Side-chain replacements in an antibody Fv against a Microgenomates carrier domain

The surface that this binder covers is a patchwork of helices and loops, where phenylalanine, methionine and leucine side chains lie among acidic residues and small polar ones. It belongs to a carrier domain-containing protein from the Microgenomates group.

Target sequence: MNNNLNKAIIQFLANEFKMNPENLTPDLSFSSDLGLSPQEIQELLQRLQDALNFILPEERTGINTISDLLGLTEEEPEVE

The binder is an antibody Fv, the paired variable domains of a heavy and a light chain.

Starting design: VH: QVQLVQSGAEVKKPGASVKVSCKASGYTFTGSYFNWVRQAPRQGLEWMGMIVIEIGRPRYAQKFKDRVTMTRDTSTSTVYMELSSLRSEDTAVYYCARTIFGPDYIGTMDYWGQGTLVTVSS VL: DIVMTQTPLSLSVTPGQPASISCRSSESLQIRKDRYRLYWYLHKPGQPPQLLIYLASNRFSGVPDRFSGSGSGTDFTLKISRVEAEDVGVYYCMQSIEMPHTFGGGTKVEIK

In silico complex, binder last:
């Protein structure tokens, strides 16, 4: 279940950054390697949630790496 | 095998612009981003900005944001850095340096060009 | 911007003796548990900088094992167990936890 969502997240990010999905590795940093500001990261996460129709946990500040993002999805998504 | 070959030294007057090239070979160019780093005598090494090669996205240090443009040409595997409105304090050796995406050596500037001396004479 | 402070500014070392260089950052360089965006470069005159250590403690390919990096948080150290003539140059630490990426002021290592 989370593996399918994580694969979709990786595909979304690959499309956003026009990167080979294999290069979206756990240590890749949105800020350090891709140059996103904290605001740009939050906007990216919003677009991701909208595109994949799911909700990330409310406490999603401090997302820096692919691993940070995928760690959030290992919890069950909030359902409303 | 990886090589980064930069354009030659330049002498410029204050107020002019300079465009330095960096041609890459020996690896898949689009799987990387490039950094530009300069060395002025009083400042040591100074990071100026970067460009993600596949999408051509530059990000600049705030200090240079209004004067620097970084571009690339994937058909020639070449990155460019143009610095405008040159001042005497811009006299430095300018380096391109590659960072590859992937699990190994993340965030490293693992290969550097030979450097390009830009002299701004008043 | 993150300030990187290196000490000492210079070292004069008898060949075969150890050397130790300190780097302190103004903010934590931790990006993940036990992962620090701290790098060490050696800059020899007339050559481009060369990578020695990545992620605080990992030797880059081809770097001799006499070089070792350690540290965490804001305090990092580069050690050379036996300084050789080819080790002469200026050593820089660099952070990439945030932009702009910043270097320390450098430590010049010379042979007596």
């Amino acid at each position: 279940m989370n593996n399918n969502l994580n694969k979709a997240i990786i595909q979304f990010l690959a499309n956003e950054f026009k990167m080979n999905p294999e290069n979206l590795t756990p240590d890749l940093s949105f800020s350090s390697d891709l140059g996103l500001s904290p605001q740009e990261i939050q906007e990216l996460l919003q677009r991701l949630q909208d595109a994949l129709n799911f909700i990330l946990p409310e406490e999603r500040t401090g997302i820096n790496t692919i691993s940070d993002l995928l760690g959030l999805t290992e919890e069950e998504p909030e359902v409303e | 095998q990886v090589q980064l070959v930069q354009s030659g030294a330049e002498v410029k007057k204050p107020g002019a612009s300079v465009k330095v090239s960096c041609k890459a070979s020996g690896y898949t160019f689009t799987g990387s981003y490039f950094n530009w780093v300069r060395q002025a005598p009083r400042q040591g090494l100074e990071w100026m900005g970067m460009i993600v090669i596949e999408i051509g996205r530059p990000r600049y240090a705030q200090k240079f944001k209004d004067r620097v443009t970084m571009t690339r040409d994937t058909s020639t595997s070449t990155v460019y850095m143009e610095l405008s409105s040159l001042r005497s304090e811009d006299t430095a050796v300018y380096y391109c340096a590659r960072t590859i995406f992937g699990p190994d050596y993340i965030g490293t500037m693992d290969y550097w060009g030979q450097g390009t001396l830009v002299t701004v004479s008043s | 911007d993150i300030v990187m402070t290196q000490t000492p500014l210079s070292l004069s070392v008898t060949p075969g003796q150890p050397a130790s260089i300190s780097c302190r950052s103004s903010e934590s360089l931790q990006i993940r548990k036990d992962r620090y965006r701290l790098y060490w470069y050696l800059h020899k005159p007339g050559q481009p900088p060369q990578l020695l250590i990545y992620l605080a403690s990992n030797r880059f390919s081809g770097v001799p094992d006499r070089f070792s990096g350690s540290g965490s948080g804001t305090d990092f150290t580069l050690k050379i167990s036996r300084v050789e003539a080819e080790d002469v140059g200026v050593y820089y630490c660099m952070q990439s936890i945030e932009m702009p990426h910043t270097f320390g002021g450098g430590t010049k290592v010379e042979i007596k």

Residues are numbered sequentially along each chain, without a standard antibody scheme, and binder residues are marked heavy or light. All structures and binding effects described here are computed, and none is a laboratory measurement. Each design is made from, and compared with, the best one so far, called the incumbent.

What does heavy Phe101Val, in CDR-H3, do to the starting design? It is predicted to weaken binding greatly. The phenylalanine nestles among target Met19, Asn23, Leu28 and Leu34, a mostly hydrophobic group, whereas the valine variant cannot be placed reliably on the target. Valine is probably too short to span this patch.

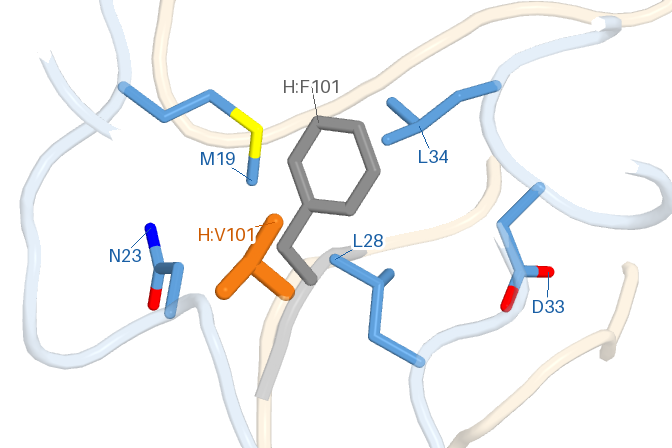
Heavy Phe101Val laid onto the incumbent's pose, with the old side chain gray, the new one orange, and target Met19, Asn23, Leu28, Asp33 and Leu34 blue. Throughout, dashed lines are the polar contacts of just the one model drawn; some don't hold up in repeat predictions, and the text doesn't count them.

How does heavy Gly107Lys, further along that loop, compare? Predicted affinity is about the same, and the incumbent stays. The glycine only grazes target Asp33, and the lysine finds no lasting partner, so its charge seems to go unused. Heavy Pro103 also loses its contact with target Thr25, at no evident cost.

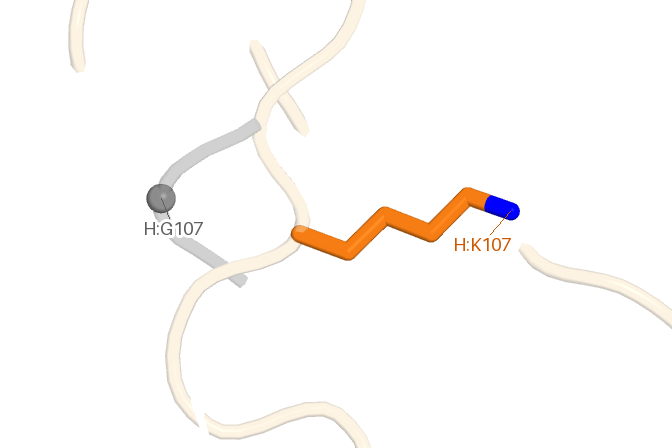
Heavy Gly107Lys, with the old binder laid onto the new pose and no target residue near enough to draw.

What follows from heavy Ile55Asp/Ile106Pro, in CDR-H2 and CDR-H3? Predicted affinity decreases sharply. In the incumbent, heavy Ile55 rests against target Phe17 and Lys18, and heavy Ile106 against target Asp27 and Leu28. The variant has no dependable bound structure. A charge beside an aromatic ring could be costly, as could a proline that reshapes the loop, but the effects cannot be separated.

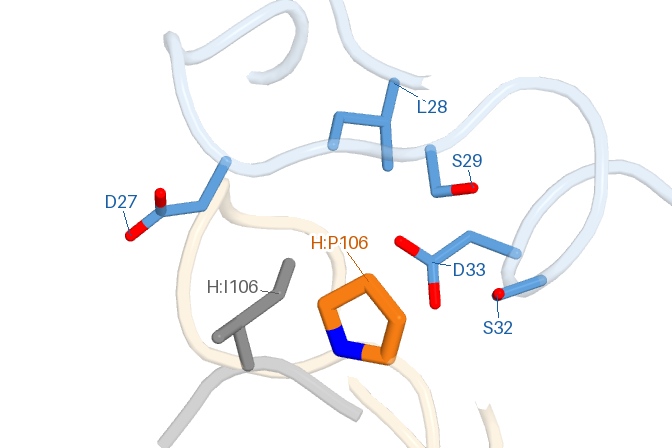
Heavy Ile106Pro laid onto the incumbent's pose, near target Asp27, Leu28 and Asp33.

What is the effect of light Ser96Thr, in CDR-L3? Predicted binding is essentially unchanged, and the serine stays. Both residues hydrogen-bond to target Ser32 through their backbone, which may explain why an extra methyl group matters little. Heavy Tyr33 gains a hydrogen bond to the backbone of target Ser32 without apparent benefit.

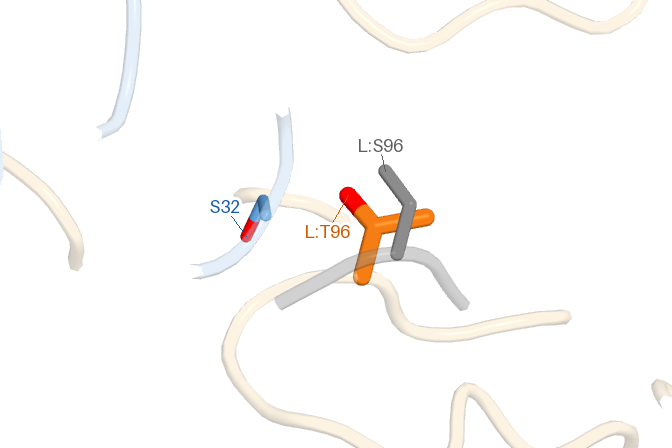
Light Ser96Thr beside target Ser32.

How does the CDR-H3 replacement heavy Phe101Leu fare? It is far inferior by the score. The ring's contacts with target Met19, Asn23, Leu28 and Leu34 give way to an uncertain binding mode. Since leucine and valine are both hydrophobic, the patch appears to need the size or flat shape of phenylalanine as well as its nonpolar character.

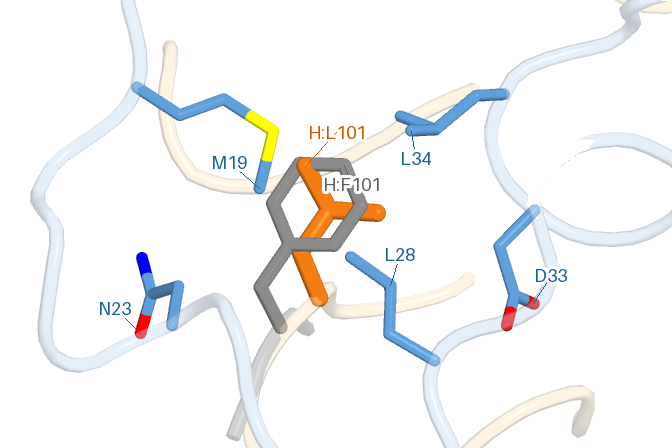
Heavy Phe101Leu among target Met19, Asn23, Leu28, Asp33 and Leu34.

What about heavy Tyr33Asn, in CDR-H1? This replacement is expected to hurt badly. The tyrosine lies against target Asp33 and hydrogen-bonds to it, while no trustworthy complex emerges with asparagine. Asparagine can also donate hydrogen bonds, but it probably lacks the reach and packing surface required here.

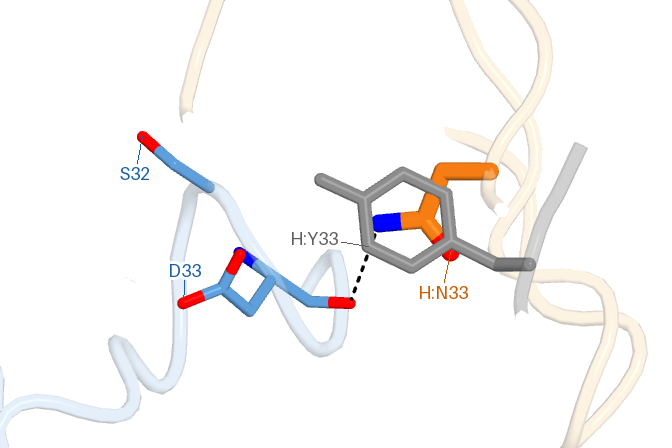
Heavy Tyr33Asn near target Ser32 and Asp33.

Where does heavy Glu54Trp/light Arg37Ser, in CDR-H2 and CDR-L1, stand? The design is predicted to bind much more weakly. The glutamate touches target Lys18, and the arginine both forms a salt bridge with target Asp33 and hydrogen-bonds to the backbone of target Asp27. The new contacts cannot be assigned with confidence. Serine is unlikely to fill the arginine's double role, though the bulk of tryptophan may also contribute.

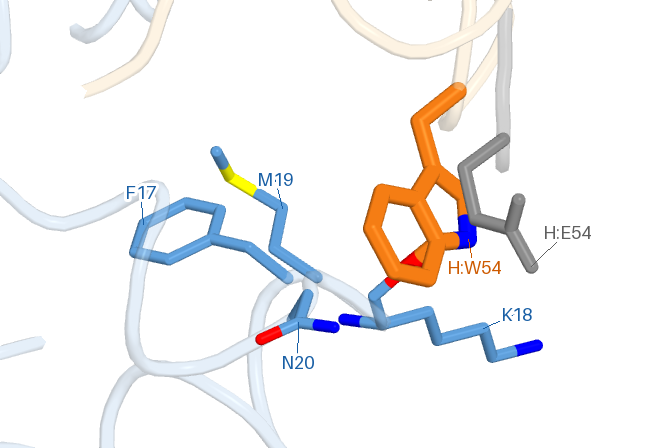
Heavy Glu54Trp beside target Phe17, Lys18, Met19 and Asn20.

What happens with heavy Pro103Gln/light Arg37Ile, in CDR-H3 and CDR-L1? The pair is predicted to weaken binding severely. It removes a proline that leans on target Thr25, along with the arginine that holds target Asp27 and Asp33, and leaves the binder's placement in doubt. An isoleucine side chain offers these acidic residues neither charge nor hydrogen bonds, while glutamine may loosen CDR-H3. Either could account for the loss.

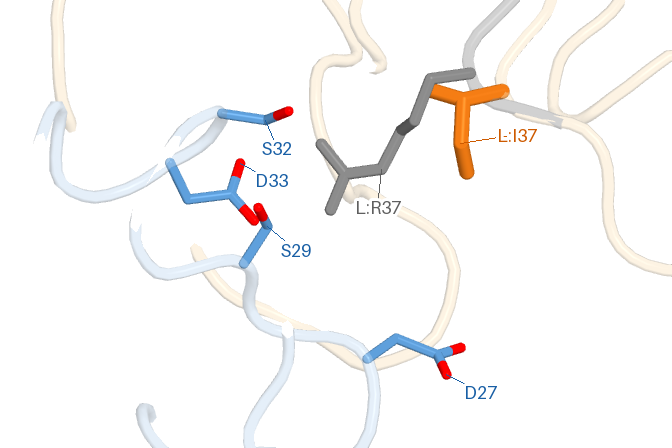
Light Arg37Ile near target Asp27, Ser29, Ser32 and Asp33.

How does light Arg32Lys, in CDR-L1, affect the design? Predicted affinity decreases, plainly though less steeply. The arginine lies along target Asp27 and Ser67 and forms a salt bridge with the aspartate. The lysine variant yields no reliable arrangement. Because the positive charge is preserved, the result suggests that arginine's longer reach or broad guanidinium group matters too.

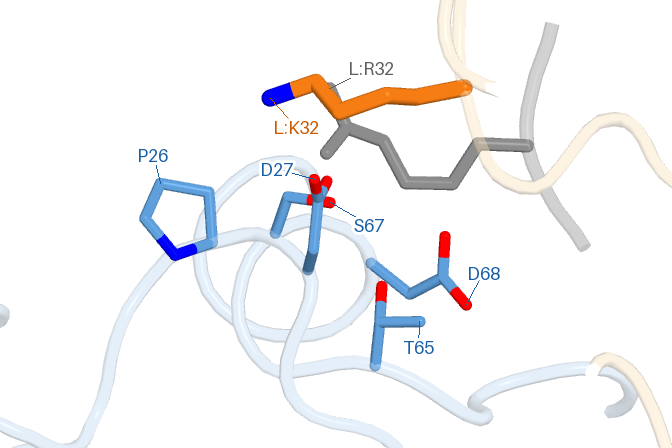
Light Arg32Lys with target Pro26, Asp27, Thr65, Ser67 and Asp68.

What comes of heavy Ile55Asp/Arg59His, both in CDR-H2? Together they are expected to hurt considerably. The isoleucine covers target Phe17 and Lys18, while the arginine sits against target Gly35, hydrogen-bonds to its backbone and pairs with target Glu40. How the variant would dock is unclear. Histidine, shorter and mostly neutral, seems a poor substitute, but heavy Ile55Asp also appears in an earlier unfavorable pair and may share the blame.

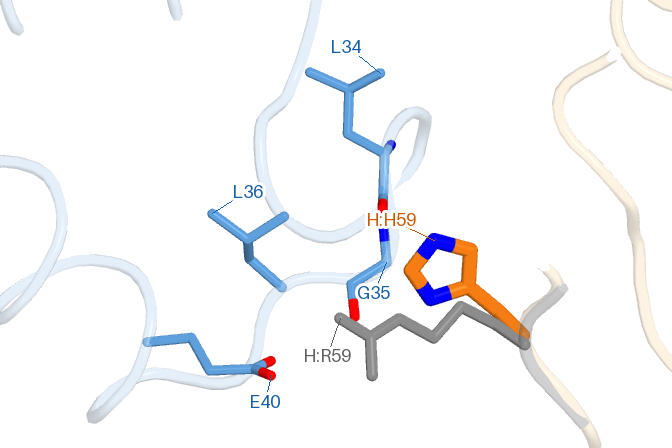
Heavy Arg59His laid onto the incumbent's pose, near target Leu34, Gly35, Leu36 and Glu40.

How does heavy Pro103Leu/light Arg37His, in CDR-H3 and CDR-L1, rank? By the score it is greatly inferior. The incumbent's contacts from these positions to target Thr25, Asp27 and Asp33 have no dependable counterpart in the variant. Histidine can hydrogen-bond but probably cannot reproduce the arginine's salt bridge. The cost of losing the proline remains unknown.

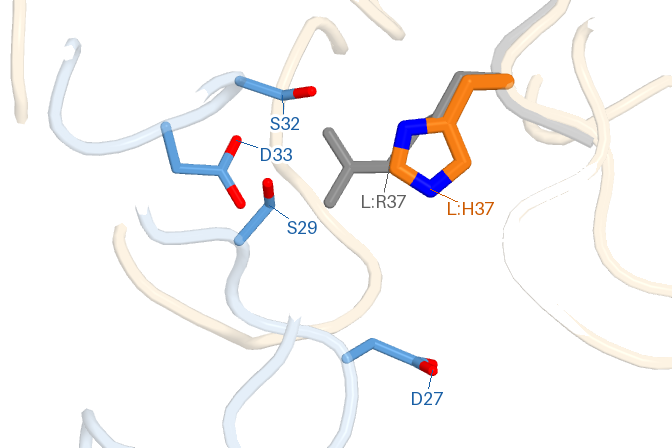
Light Arg37His laid onto the incumbent's pose, near target Asp27, Ser29, Ser32 and Asp33.

What results from heavy Ile106Val/light Lys33Pro, in the same two loops? Predicted affinity holds roughly level, so neither replacement is kept. Valine retains the isoleucine's contact with target Asp27 but no longer reaches target Leu28. Light position 33 has no persistent contact as either lysine or proline. A slightly smaller hydrophobic residue thus seems tolerable at heavy position 106, at least in this pairing.

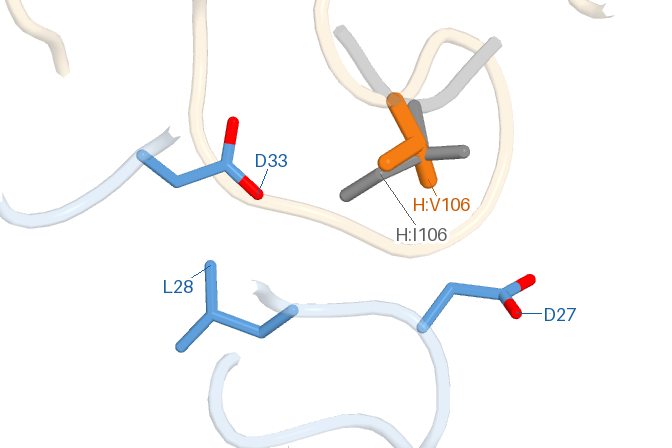
Heavy Ile106Val beside target Asp27, Leu28 and Asp33.

And light Arg35Tyr, in CDR-L1? This design is predicted to bind far more weakly. The arginine forms a salt bridge with target Asp27, which neutral tyrosine cannot do, and the variant has no well-defined position on the target. Light Arg32 pairs with the same aspartate but apparently cannot compensate.

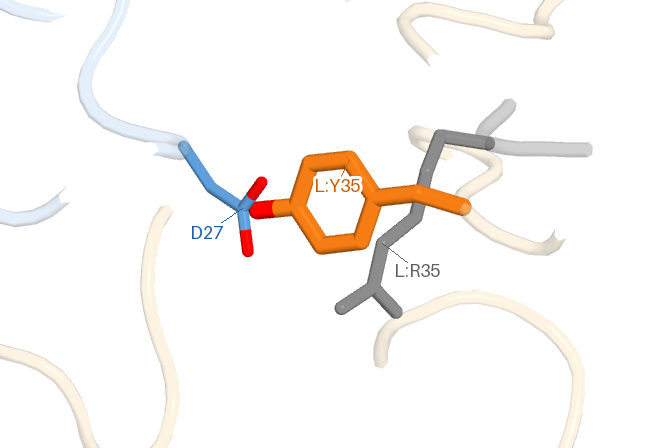
Light Arg35Tyr beside target Asp27.

What happens with heavy Gly31Asp/light Met99Leu, in CDR-H1 and CDR-L3? The pair is predicted to strengthen binding greatly, and this design becomes the incumbent. The glycine has no regular partner, whereas the aspartate brushes target Asn23. Leucine keeps the methionine's contact with target Ser32 and gives up the one with target Gly35. These small shifts do not explain so large a gain. An added polar contact or leucine's lower flexibility might help, but neither replacement is tested alone. Both are carried forward.

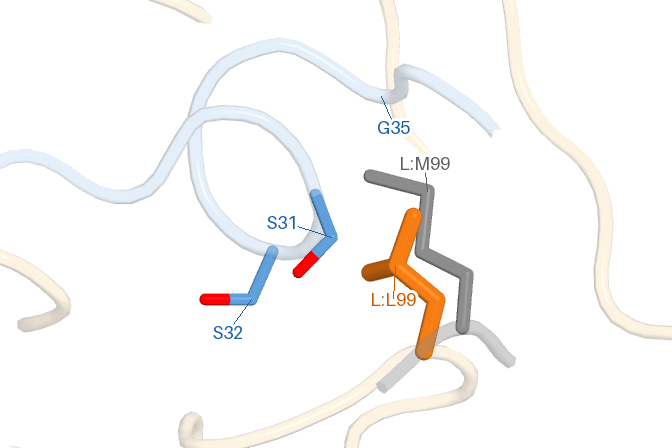
Light Met99Leu near target Ser31, Ser32 and Gly35.

How does heavy Arg59Thr, in CDR-H2, compare with the new incumbent? Predicted affinity decreases steeply. The arginine engages target Gly35, including its backbone, and forms a salt bridge with target Glu40, while the threonine variant cannot be positioned with any certainty. This replacement comes alone, so the loss belongs to this position. Threonine, like histidine, presumably falls short in both length and charge.

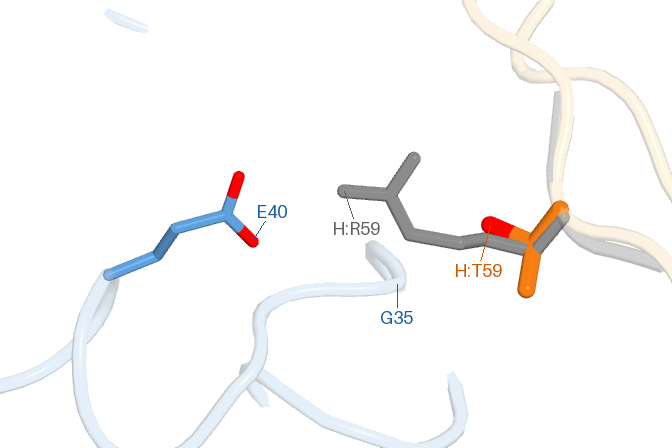
Heavy Arg59Thr laid onto the incumbent's pose, near target Gly35 and Glu40.

What is the effect of heavy Arg57Lys/light Arg37Thr, in CDR-H2 and CDR-L1? It is expected to hurt a great deal. Lysine preserves the salt bridge that heavy Arg57 makes with target Glu40 in the incumbent, but threonine loses light Arg37's hold on target Asp27 and Asp33. Heavy Ile106 also parts from target Leu28. New hydrogen bonds, from heavy Asp31 to target Asn23 and from heavy Tyr33 to the backbone of target Ser32, do not make up the difference, nor does a contact between heavy Met50 and target Gly35. The light replacement is the likelier cause, although it is not isolated.

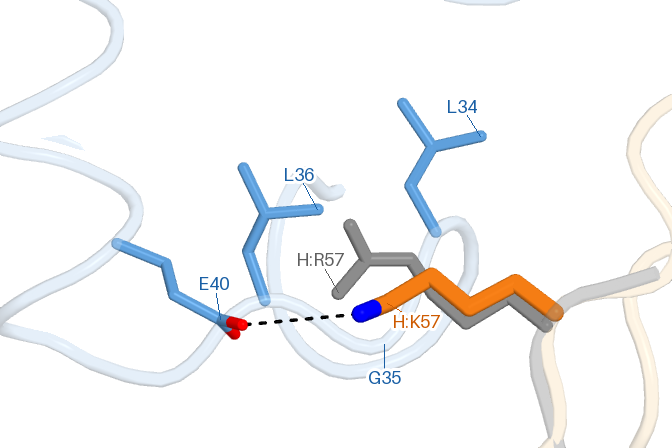
Heavy Arg57Lys near target Leu34, Gly35, Leu36 and Glu40.

Where does heavy Glu54Pro, in CDR-H2, stand? The design is predicted to bind much more tightly and takes over as the incumbent. Glutamate meets only target Lys18, whereas proline fits against both target Lys18 and Met19. Elsewhere, heavy Asp31 gains a hydrogen bond to target Asn23. The compact ring plausibly suits the methionine and the nonpolar stem of the lysine, and it may also steady the loop.

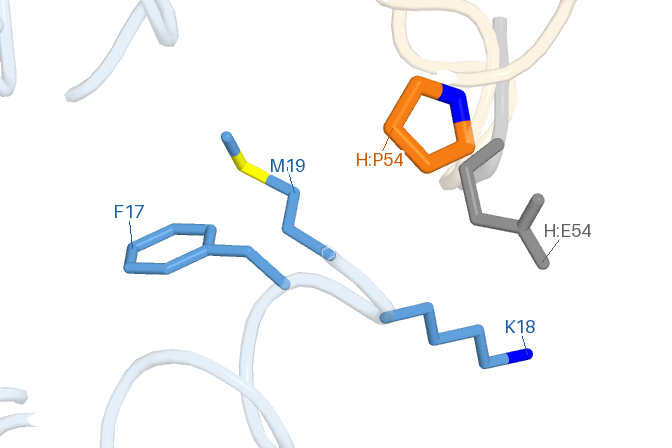
Heavy Glu54Pro beside target Phe17, Lys18 and Met19.

What follows from heavy Gly102Lys/light Arg37Phe, in CDR-H3 and CDR-L1? It is far inferior by the score and is not kept. The glycine skims target Asn23 and Thr25, while the lysine settles against nothing on the target. Phenylalanine makes only a glancing contact with target Asp27, forfeiting the arginine's backbone hydrogen bond there and its salt bridge with target Asp33. That loss is a plausible cause, though replacing glycine could also strain CDR-H3.

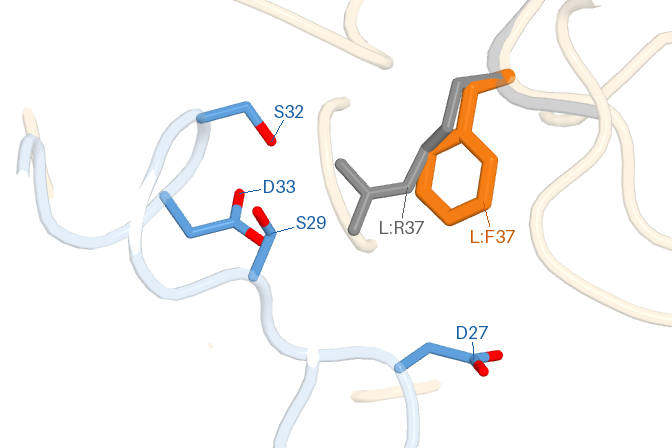
Light Arg37Phe near target Asp27, Ser29, Ser32 and Asp33.

The best design overall carries heavy Gly31Asp/heavy Glu54Pro/light Met99Leu. It is predicted to bind far more tightly than the starting design, and its interface is modelled with confidence.

Final design: VH: QVQLVQSGAEVKKPGASVKVSCKASGYTFTDSYFNWVRQAPRQGLEWMGMIVIPIGRPRYAQKFKDRVTMTRDTSTSTVYMELSSLRSEDTAVYYCARTIFGPDYIGTMDYWGQGTLVTVSS VL: DIVMTQTPLSLSVTPGQPASISCRSSESLQIRKDRYRLYWYLHKPGQPPQLLIYLASNRFSGVPDRFSGSGSGTDFTLKISRVEAEDVGVYYCMQSIELPHTFGGGTKVEIK

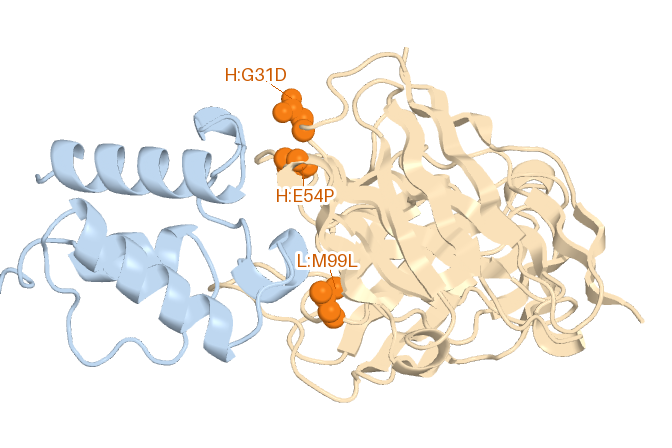
The whole final complex, with the target pale blue, the binder pale orange and the side chains that differ from the start shown as orange spheres.

Against this target, the predictions favor arginines facing the acidic residues. Light Arg32 and Arg35 pair with target Asp27, and light Arg37 links that residue's backbone to target Asp33. Every design lacking light Arg37 fares much worse, although each also carries a second replacement. Heavy Arg59 holds the backbone of target Gly35, with heavy Arg57 supplying the salt bridge to target Glu40 in the final model.

They also favor aromatic rings at heavy Phe101, on the patch around target Met19, Leu28 and Leu34, and at heavy Tyr33, against target Asp33. Nonpolar heavy Pro54 and Ile55 suit the stretch from target Phe17 to Met19, with the clearer evidence for the proline. Heavy Asp31 and light Leu99, beside target Asn23 and Ser32 respectively, are supported as a pair. Light position 96 and heavy positions 106 and 107 tolerate some change without predicted gain. The changes to avoid, on these predictions, are shrinking the two aromatic residues and exchanging the CDR-L1 arginines or heavy Arg59 for shorter or neutral side chains, since even lysine falls short at light position 32.